# Designing a nanobody against a Caulobacteraceae monooxygenase family protein

The target is an antibiotic biosynthesis monooxygenase family protein from Caulobacteraceae, or possibly one domain of it. Its site combines a helical stretch with neighbouring loops and strands.

Target sequence: MTTPVLEIAEFRTTGETSDFVAAAEAITPWLAAQPGFRARRLAQIEEGAWIDCVEWDDMESAKSAADRIMETDTAASFMARIDFSSLTMRHARIVISR

Starting nanobody (VHH): QVQLQESGGGLVQPGGSLRLSCAASGFTVSKNWMYWVRQAPEKGLEWVSVITPKGGTAYYADSVKGRFTVSRDNAKNTLYLQMNSLKPEDAAQYYCAKPSPGDPWNPFGVRGQGTQVTVSS

Backbone model:
């Protein structure tokens, strides 16, 4: 029994936009290999401000991926560019999907 | 029990150097993302550096690049921050930190009591 979820992070970045986008893209192969991964959308709200949305099959899949990423260097460059004082993060249950 | 204890702070003149230590217990430093963060009076936490678990790759905030070096000693389960060419704006309480369990989006959730660095002429 699965309930699809969104992992939604909103944040500002430091440094060059192209460097941030390259760092963010470098994570995608790792994410795509994780059990329960569905999709990722990285969107720019305005200069230096972003929303990174990852869709998972269920909350268990999202939590397992979070545990595994903390055991690897894959997200290091991406995380280094985030202003964590600006960060909000939440999970949201998908109730309508087309 | 996870514990982090920072030491090595003190008073230094501009241009001087200090080496901070972070003794860890209850977990293995080399298996964790380990951060240095700092907090100046009436300011929020500012990220300073991180060293990654697997490859031990170091990243730095722009304000400290070329002056600070993060390292670890796996045998002593200890994290270090070598601070050179210190400036008045580096004065702060310094903490080592690691992410809250299971939450990579909370990178500073576990930290010690901190050690004070004061830079004055």
């Amino acid at each position: 029994m699965t309930t699809p979820v969104l992992e939604i992070a909103e944040f500002r970045t430091t440094g060059e936009t192209s460097d941030f986008v390259a760092a963010a893209e470098a994570i995608t192969p790792w994410l795509a290999a994780q059990p329960g991964f569905r999709a990722r959308r990285l969107a720019q709200i305005e200069e230096g401000a972003w929303i990174d949305c990852v869709e998972w099959d269920d909350m268990e899949s999202a939590k397992s991926a979070a545990d595994r990423i903390m055991e690897t260097d894959t997200a290091a460059s991406f995380m280094a560019r985030i202003d964590f004082s600006s960060l909000t993060m939440r999970h949201a249950r998908i109730v309508i999907s087309r | 029990q996870v514990q982090l204890q920072e030491s090595g702070g003190g008073l230094v003149q501009p241009g001087g150097s200090l080496r901070l230590s972070c003794a860890a217990s209850g977990f293995t430093v080399s298996k964790n993302w380990m951060y240095w963060v700092r907090q100046a009076p009436e300011k929020g936490l500012e990220w300073v550096s991180v060293i990654t678990p697997k490859g031990g790759t170091a990243y730095y905030a722009d304000s400290v690049k070329g002056r600070f070096t993060v390292s670890r000693d796996n045998a002593k389960n200890t994290l270090y921050l070598q601070m050179n060419s210190l400036k008045p704006e580096d004065a702060a309480q310094y903490y080592c930190a690691k992410p809250s369990p299971g939450d990579p989006w909370n990178p500073f959730g576990v930290r010690g009591q901190g050690t004070q660095v004061t830079v004055s002429s």

All structures and binding effects here are computed, and none is measured experimentally. Numbering runs sequentially along each chain, without an antibody scheme. Residues belong to the binder unless marked as the target's. Each variant is made from, and compared with, the working design, the best so far.

## CDR2 and CDR3 along the helices

Problem: What happens with alanine in place of Tyr59 and arginine in place of Gly102?

Solution: Predicted binding is weaker. In CDR2, Tyr59 lies against target Ala76, Ser77 and Ala80, whereas alanine only grazes that serine. Arg102 in CDR3 finds no lasting partner, and Trp105 loses its hydrogen bond to target Glu7. Losing the ring's broad surface may matter, but either mutation could be responsible.

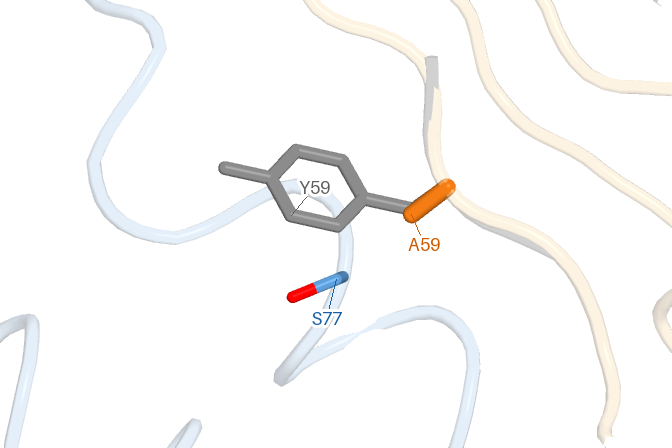
Alanine (orange) in place of Tyr59 (gray, overlaid on the new pose), beside target Ser77 (blue). Throughout, dashed lines are the polar contacts of just the one model drawn; the discussion ignores those that don't recur across predictions.

Problem: What about glutamine in place of Asn32, arginine in place of Gly55, asparagine in place of Asp103 and alanine in place of Pro104?

Solution: This variant is predicted to bind more tightly and becomes the working design. Arg55 keeps a backbone hydrogen bond to target Asp73 and rests against it, plausibly suiting its negative charge. Ala104 touches less of the helix than proline, but Trp33 gains a backbone hydrogen bond with target Met70, and Pro53 meets target Glu71 and Thr72. No single mutation can be credited.

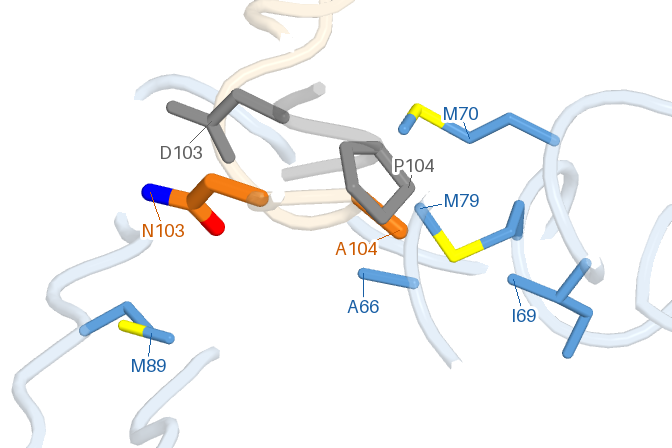
Alanine in place of Pro104 and asparagine in place of Asp103, near target Ala66, Met70 and Met89.

Problem: How does CDR3 fare with leucine in place of Gly102 and methionine in place of Asn103?

Solution: Predicted binding is much weaker. Leu102 reaches target Lys63 but gives up glycine's backbone hydrogen bond to target Asp67, and Met103 makes no stable contact. The added hydrophobic surface seems to find little to bury against.

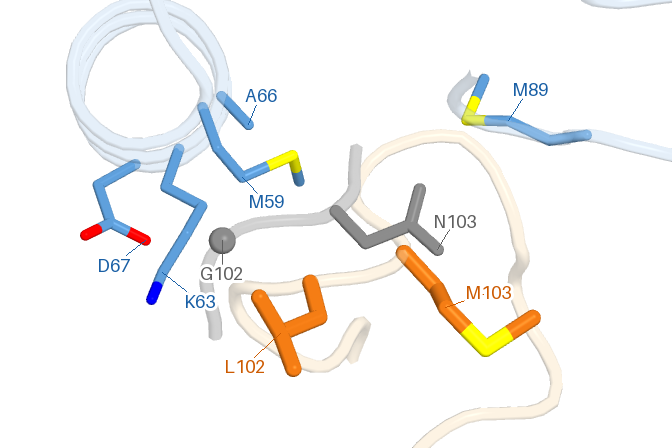
Leucine in place of Gly102 and methionine in place of Asn103, near target Lys63 and Asp67.

## Around target Met70 and Asp73

Problem: What follows from serine in place of Gln32, glycine in place of Pro53, alanine in place of Ser100 and aspartate in place of Asn103?

Solution: The set is predicted to diminish binding. Position 53 loses its packing against target Glu71 and Thr72, and the backbone hydrogen bonds from Trp33 and Lys54 to the target disappear. Rigid proline may hold CDR2 in a shape that glycine cannot.

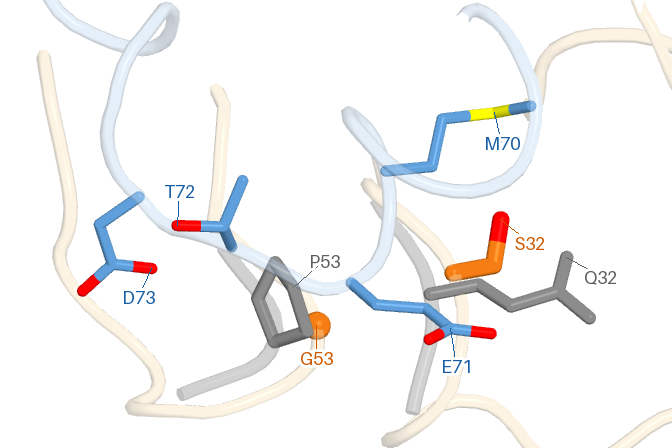
Glycine in place of Pro53 and serine in place of Gln32, near target Met70 through Asp73.

Problem: What do tyrosine in place of Trp33 and leucine in place of Ala104 do?

Solution: The variant is predicted to bind more weakly. In CDR1, Tyr33 adds hydrogen bonds to the target backbone but loses the one with target Met70, along with packing against target Ala75 and Met79. Leu104 gains hydrophobic contacts, yet the pair apparently cannot replace tryptophan's fit.

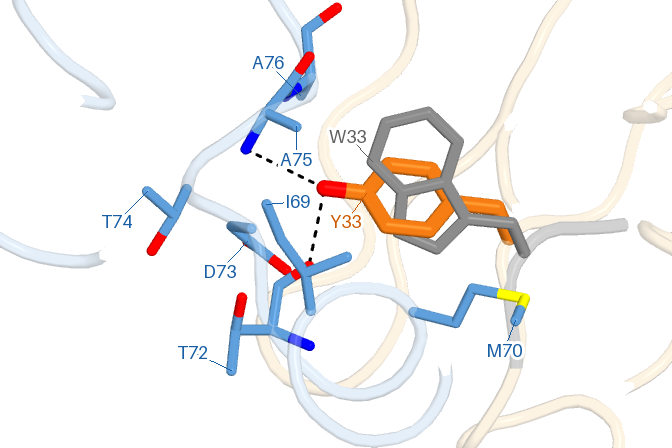
Tyrosine in place of Trp33, near target Met70, Thr72, Ala75 and Ala76.

Problem: What about phenylalanine in place of Trp33 and tyrosine in place of Lys54?

Solution: Predicted binding weakens. Phe33 still touches target Met70 and Ala76, but it misses target Ala75 and Met79 and has no ring NH to donate to the backbone of target Thr72. Position 54 also loses its hold on target Asp73.

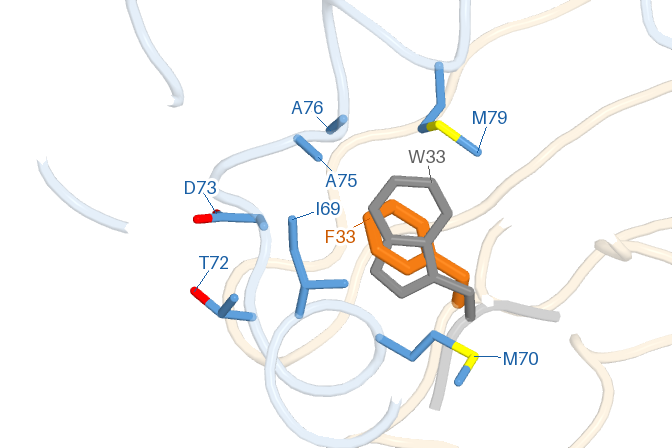
Phenylalanine in place of Trp33, near target Met70, Thr72 and Met79.

Problem: What comes of restoring glycine in place of Arg55 and aspartate in place of Asn103?

Solution: Predicted binding is about the same, and the working design stays. Glycine still makes the backbone hydrogen bond to target Asp73, and position 103 only skims the target either way. Neither replaced side chain appears essential.

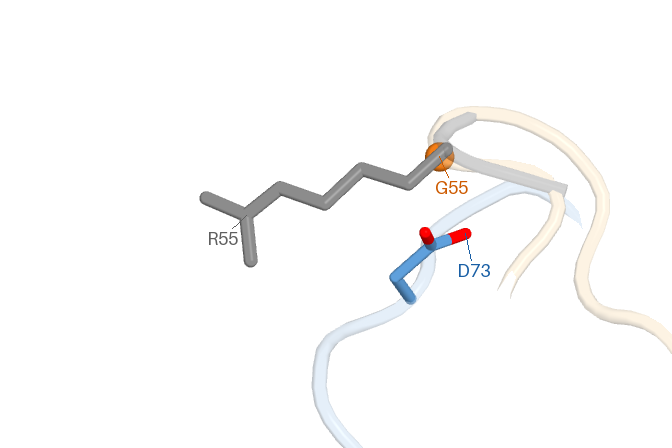
Glycine in place of Arg55, beside target Asp73.

## The helical face from target Lys63 to Met79

Problem: How does CDR3 respond to proline in place of Ser100 and glutamine in place of Gly102?

Solution: The pair is predicted to boost binding, and both are carried forward. Gln102 leans on target Lys63, as leucine does, while also keeping the backbone hydrogen bond to target Asp67. Pro100 hardly touches the target and may help by stiffening the loop.

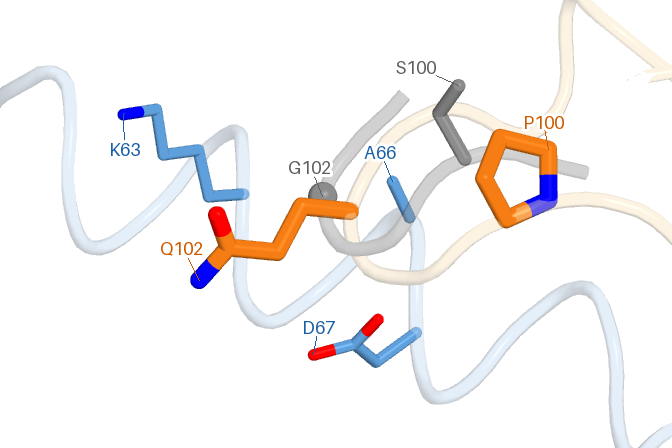
Glutamine in place of Gly102 and proline in place of Ser100, near target Lys63, Ala66 and Asp67.

Problem: What happens with serine in place of Pro53 and isoleucine in place of Ala104?

Solution: Predicted binding is weaker. Ile104 adds contacts with target Ile69 and Met79, but Ser53 trades proline's packing for a hydrogen bond to the backbone of target Met70. Trp33 and Lys54 lose their backbone hydrogen bonds, so the extra bulk may come at the expense of loop placement.

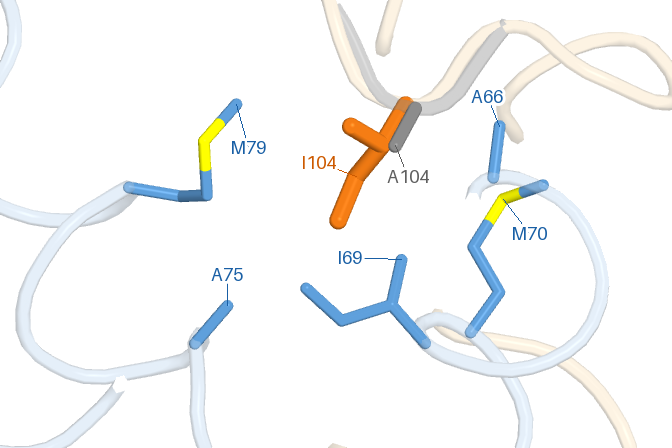
Isoleucine in place of Ala104, near target Ile69, Met70 and Met79.

Problem: What follows from valine in place of Trp33 and isoleucine in place of Gly56?

Solution: The variant is predicted to bind far more weakly, and no reliable complex emerges. Valine is probably too short to span target Ile69, Met70, Ala75 and Met79 as tryptophan does. Replacing glycine may also strain CDR2.

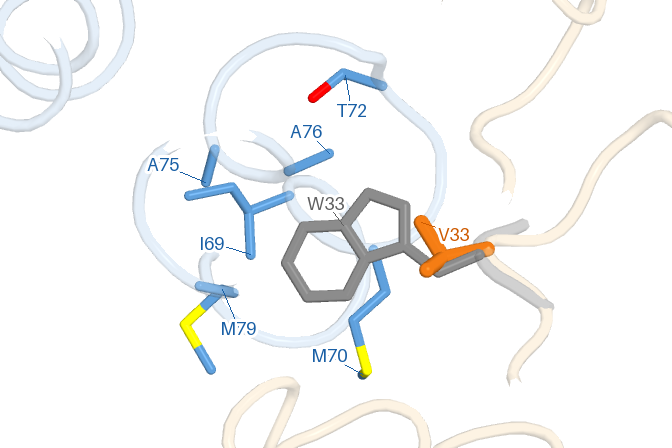
Valine in place of Trp33, overlaid on the earlier pose near target Ile69, Met70 and Met79.

## CDR2 and its neighbours

Problem: What do asparagine in place of Tyr35 and isoleucine in place of Thr57 do?

Solution: Predicted binding is stronger, and both join the working design. The old residues only brush target Met79 and Asp73, respectively, and the new ones have no steady partner. Framework Trp47 gains a contact with target Phe84, but the contacts do not clearly explain the improvement.

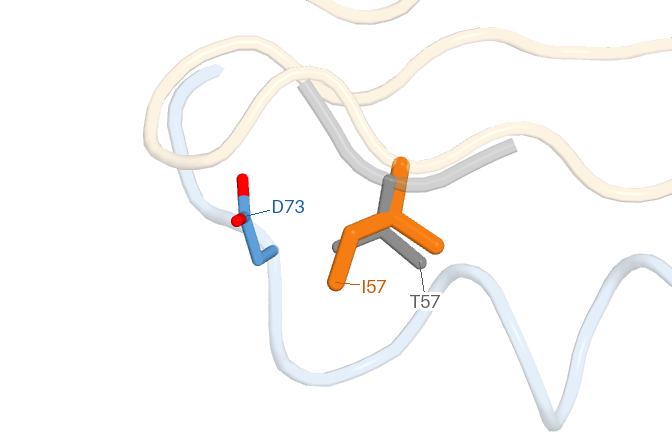
Isoleucine in place of Thr57, near target Asp73.

Problem: What about glutamate in place of Lys31, histidine in place of Pro53, tryptophan in place of Arg55 and lysine in place of Tyr59?

Solution: Together they are predicted to diminish binding greatly, leaving the pose uncertain. They remove the packing rings of Pro53 and Tyr59 and the charge with which Arg55 now forms a salt bridge to target Asp73. Their separate costs are unknown.

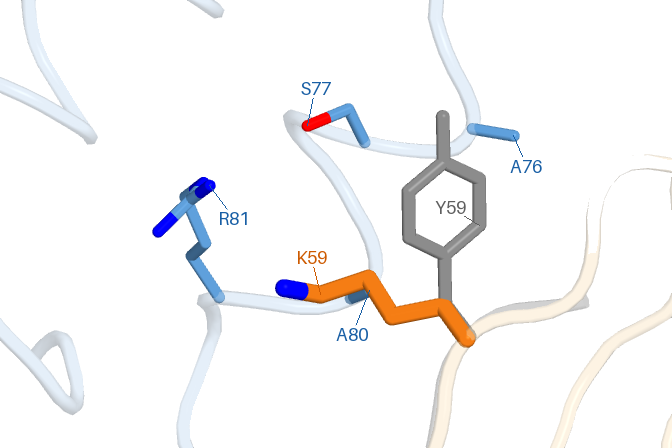
Lysine in place of Tyr59, overlaid on the earlier pose near target Ala76, Ser77 and Ala80.

## The target's hydrophobic pocket and nearby loops

Problem: What comes of histidine in place of Lys31, serine in place of Pro53 and isoleucine in place of both Trp105 and Pro107?

Solution: Predicted binding is far weaker, with no dependable pose. In the working design, Trp105 sits among target Ala9, Phe11, Phe78, Met79, Ile82, Leu87 and Met89 and hydrogen-bonds to target Glu7, while Pro107 rests on target Phe84. Isoleucine cannot make that bond and probably underfills the pocket.

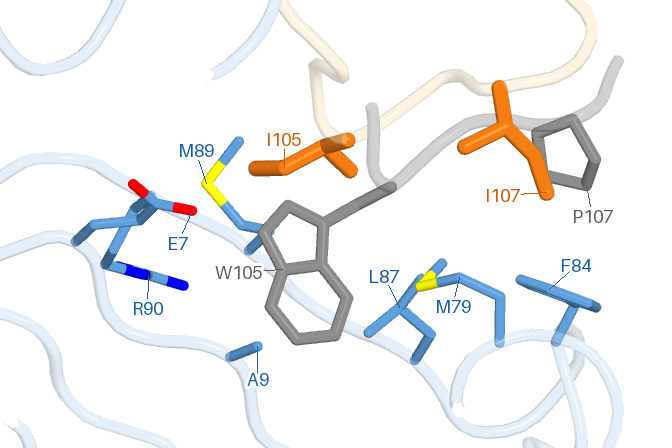
Isoleucine in place of Trp105 and Pro107, overlaid on the earlier pose near target Glu7, Met79 and Phe84.

Problem: What happens with leucine in place of Trp33 and arginine in place of Thr52?

Solution: This variant is predicted to bind much more weakly and cannot be placed with confidence. Leucine lacks tryptophan's flat ring and NH. Small Thr52 hydrogen-bonds to target Asp73, and arginine, despite its complementary charge, may be too long there.

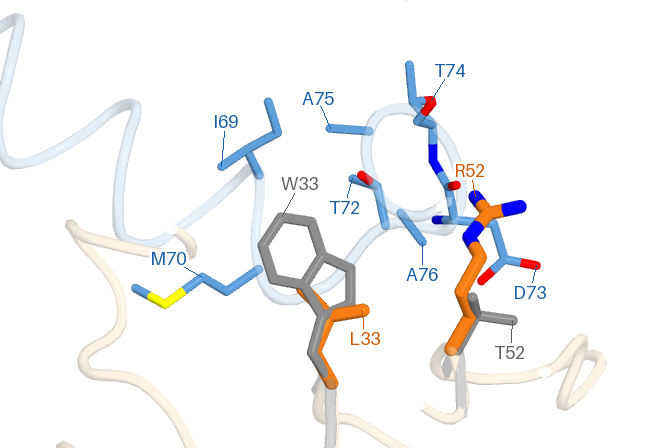
Leucine in place of Trp33 and arginine in place of Thr52, overlaid on the earlier pose near target Met70 and Asp73.

Problem: How do tyrosine in place of Pro53 and threonine in place of Ala104 fare?

Solution: Predicted binding is much weaker, and the pose is unresolved. Tyrosine may crowd target Glu71 and Thr72, where proline fits, while threonine would bring a polar group toward hydrophobic target Met70.

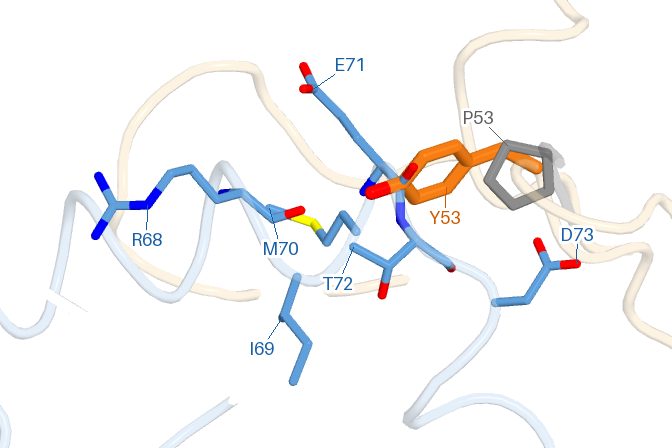
Tyrosine in place of Pro53, overlaid on the earlier pose near target Glu71 and Thr72.

Problem: What about phenylalanine in place of Lys54 and leucine in place of each of Asn103, Pro107 and Phe108?

Solution: These mutations are predicted to diminish binding sharply, and no trustworthy complex results. Lys54 ordinarily lies against target Asp73, and Pro107 and Phe108 against target Phe84. A lost positive charge or the loss of those rings could contribute.

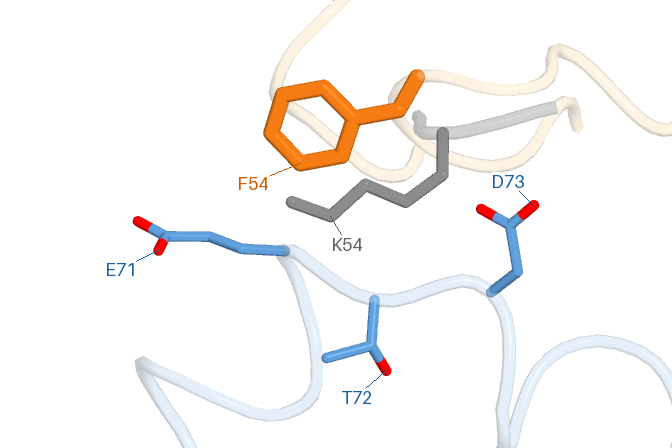
Phenylalanine in place of Lys54, overlaid on the earlier pose near target Glu71, Thr72 and Asp73.

Problem: What follows from glycine in place of both Pro53 and Gln102, lysine in place of Arg55 and tyrosine in place of Trp105?

Solution: Predicted binding is weaker. Tyr105 retains most pocket contacts but loses target Phe11 and the hydrogen bond to target Glu7, suggesting a partial substitute. Pro53's packing, Arg55's salt bridge and Gln102's contact with target Lys63 also go.

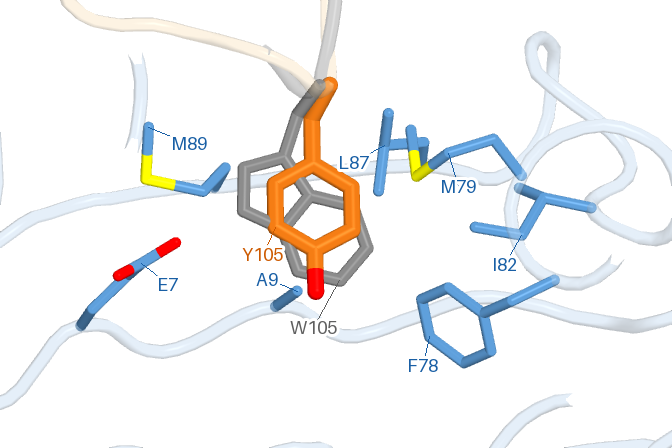
Tyrosine in place of Trp105, near target Glu7, Phe78, Ile82 and Leu87.

Problem: What do isoleucine in place of Trp33 and tyrosine in place of Pro53 do?

Solution: The variant is predicted to bind far more weakly, in a different pose. Of tryptophan's partners, Ile33 keeps only target Met70, and Tyr53 exchanges proline's packing for a backbone hydrogen bond to target Glu71. The original pair probably helps orient the nanobody.

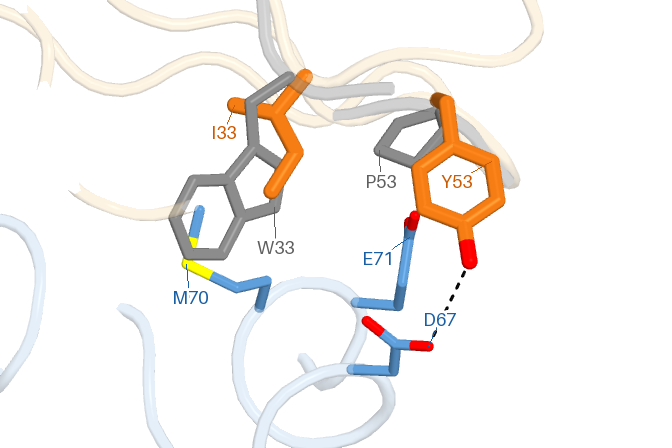
Isoleucine in place of Trp33 and tyrosine in place of Pro53, with the old binder overlaid, near target Asp67, Met70 and Glu71.

## The whole interface

The best design is the variant that introduces Asn35 and Ile57, and it also carries Gln32, Arg55, Pro100, Gln102, Asn103 and Ala104. It is predicted to bind far more tightly than the start, with a confidently modelled interface.

Final sequence: QVQLQESGGGLVQPGGSLRLSCAASGFTVSKQWMNWVRQAPEKGLEWVSVITPKRGIAYYADSVKGRFTVSRDNAKNTLYLQMNSLKPEDAAQYYCAKPPPQNAWNPFGVRGQGTQVTVSS

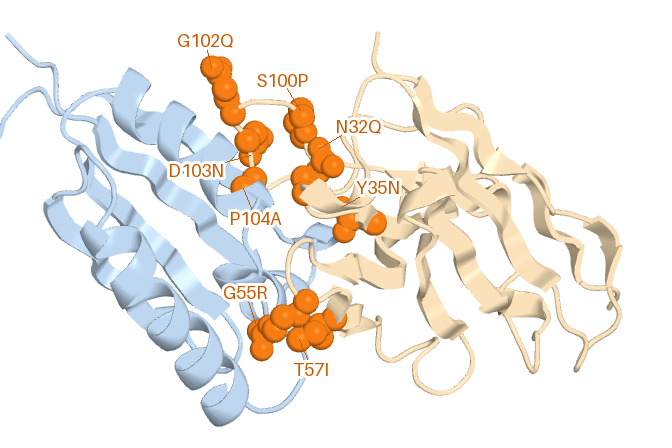
The final complex, with the target pale blue, the binder pale orange and side chains that differ from the start as orange spheres.

The predictions favor two tryptophan anchors, each combining broad packing with hydrogen bonding: Trp33 beside target Met70, and Trp105 in the pocket by target Glu7. In CDR2 they favor compact Thr52, rigid Pro53 and backbone hydrogen bonds from positions 54 and 55 to target Asp73, with arginine apparently optional at 55. Tyr59 covers the helix, while the rings of Trp47, Pro107 and Phe108 gather around target Phe84. CDR3 fares best with rigid Pro100, polar Gln102 and small Ala104.

The predictions disfavor variants that shrink either tryptophan, replace Pro53 or Tyr59, enlarge Ala104, or put hydrophobic side chains at 102 and 103 together. Because every variant combines mutations, each single-position preference remains an inference.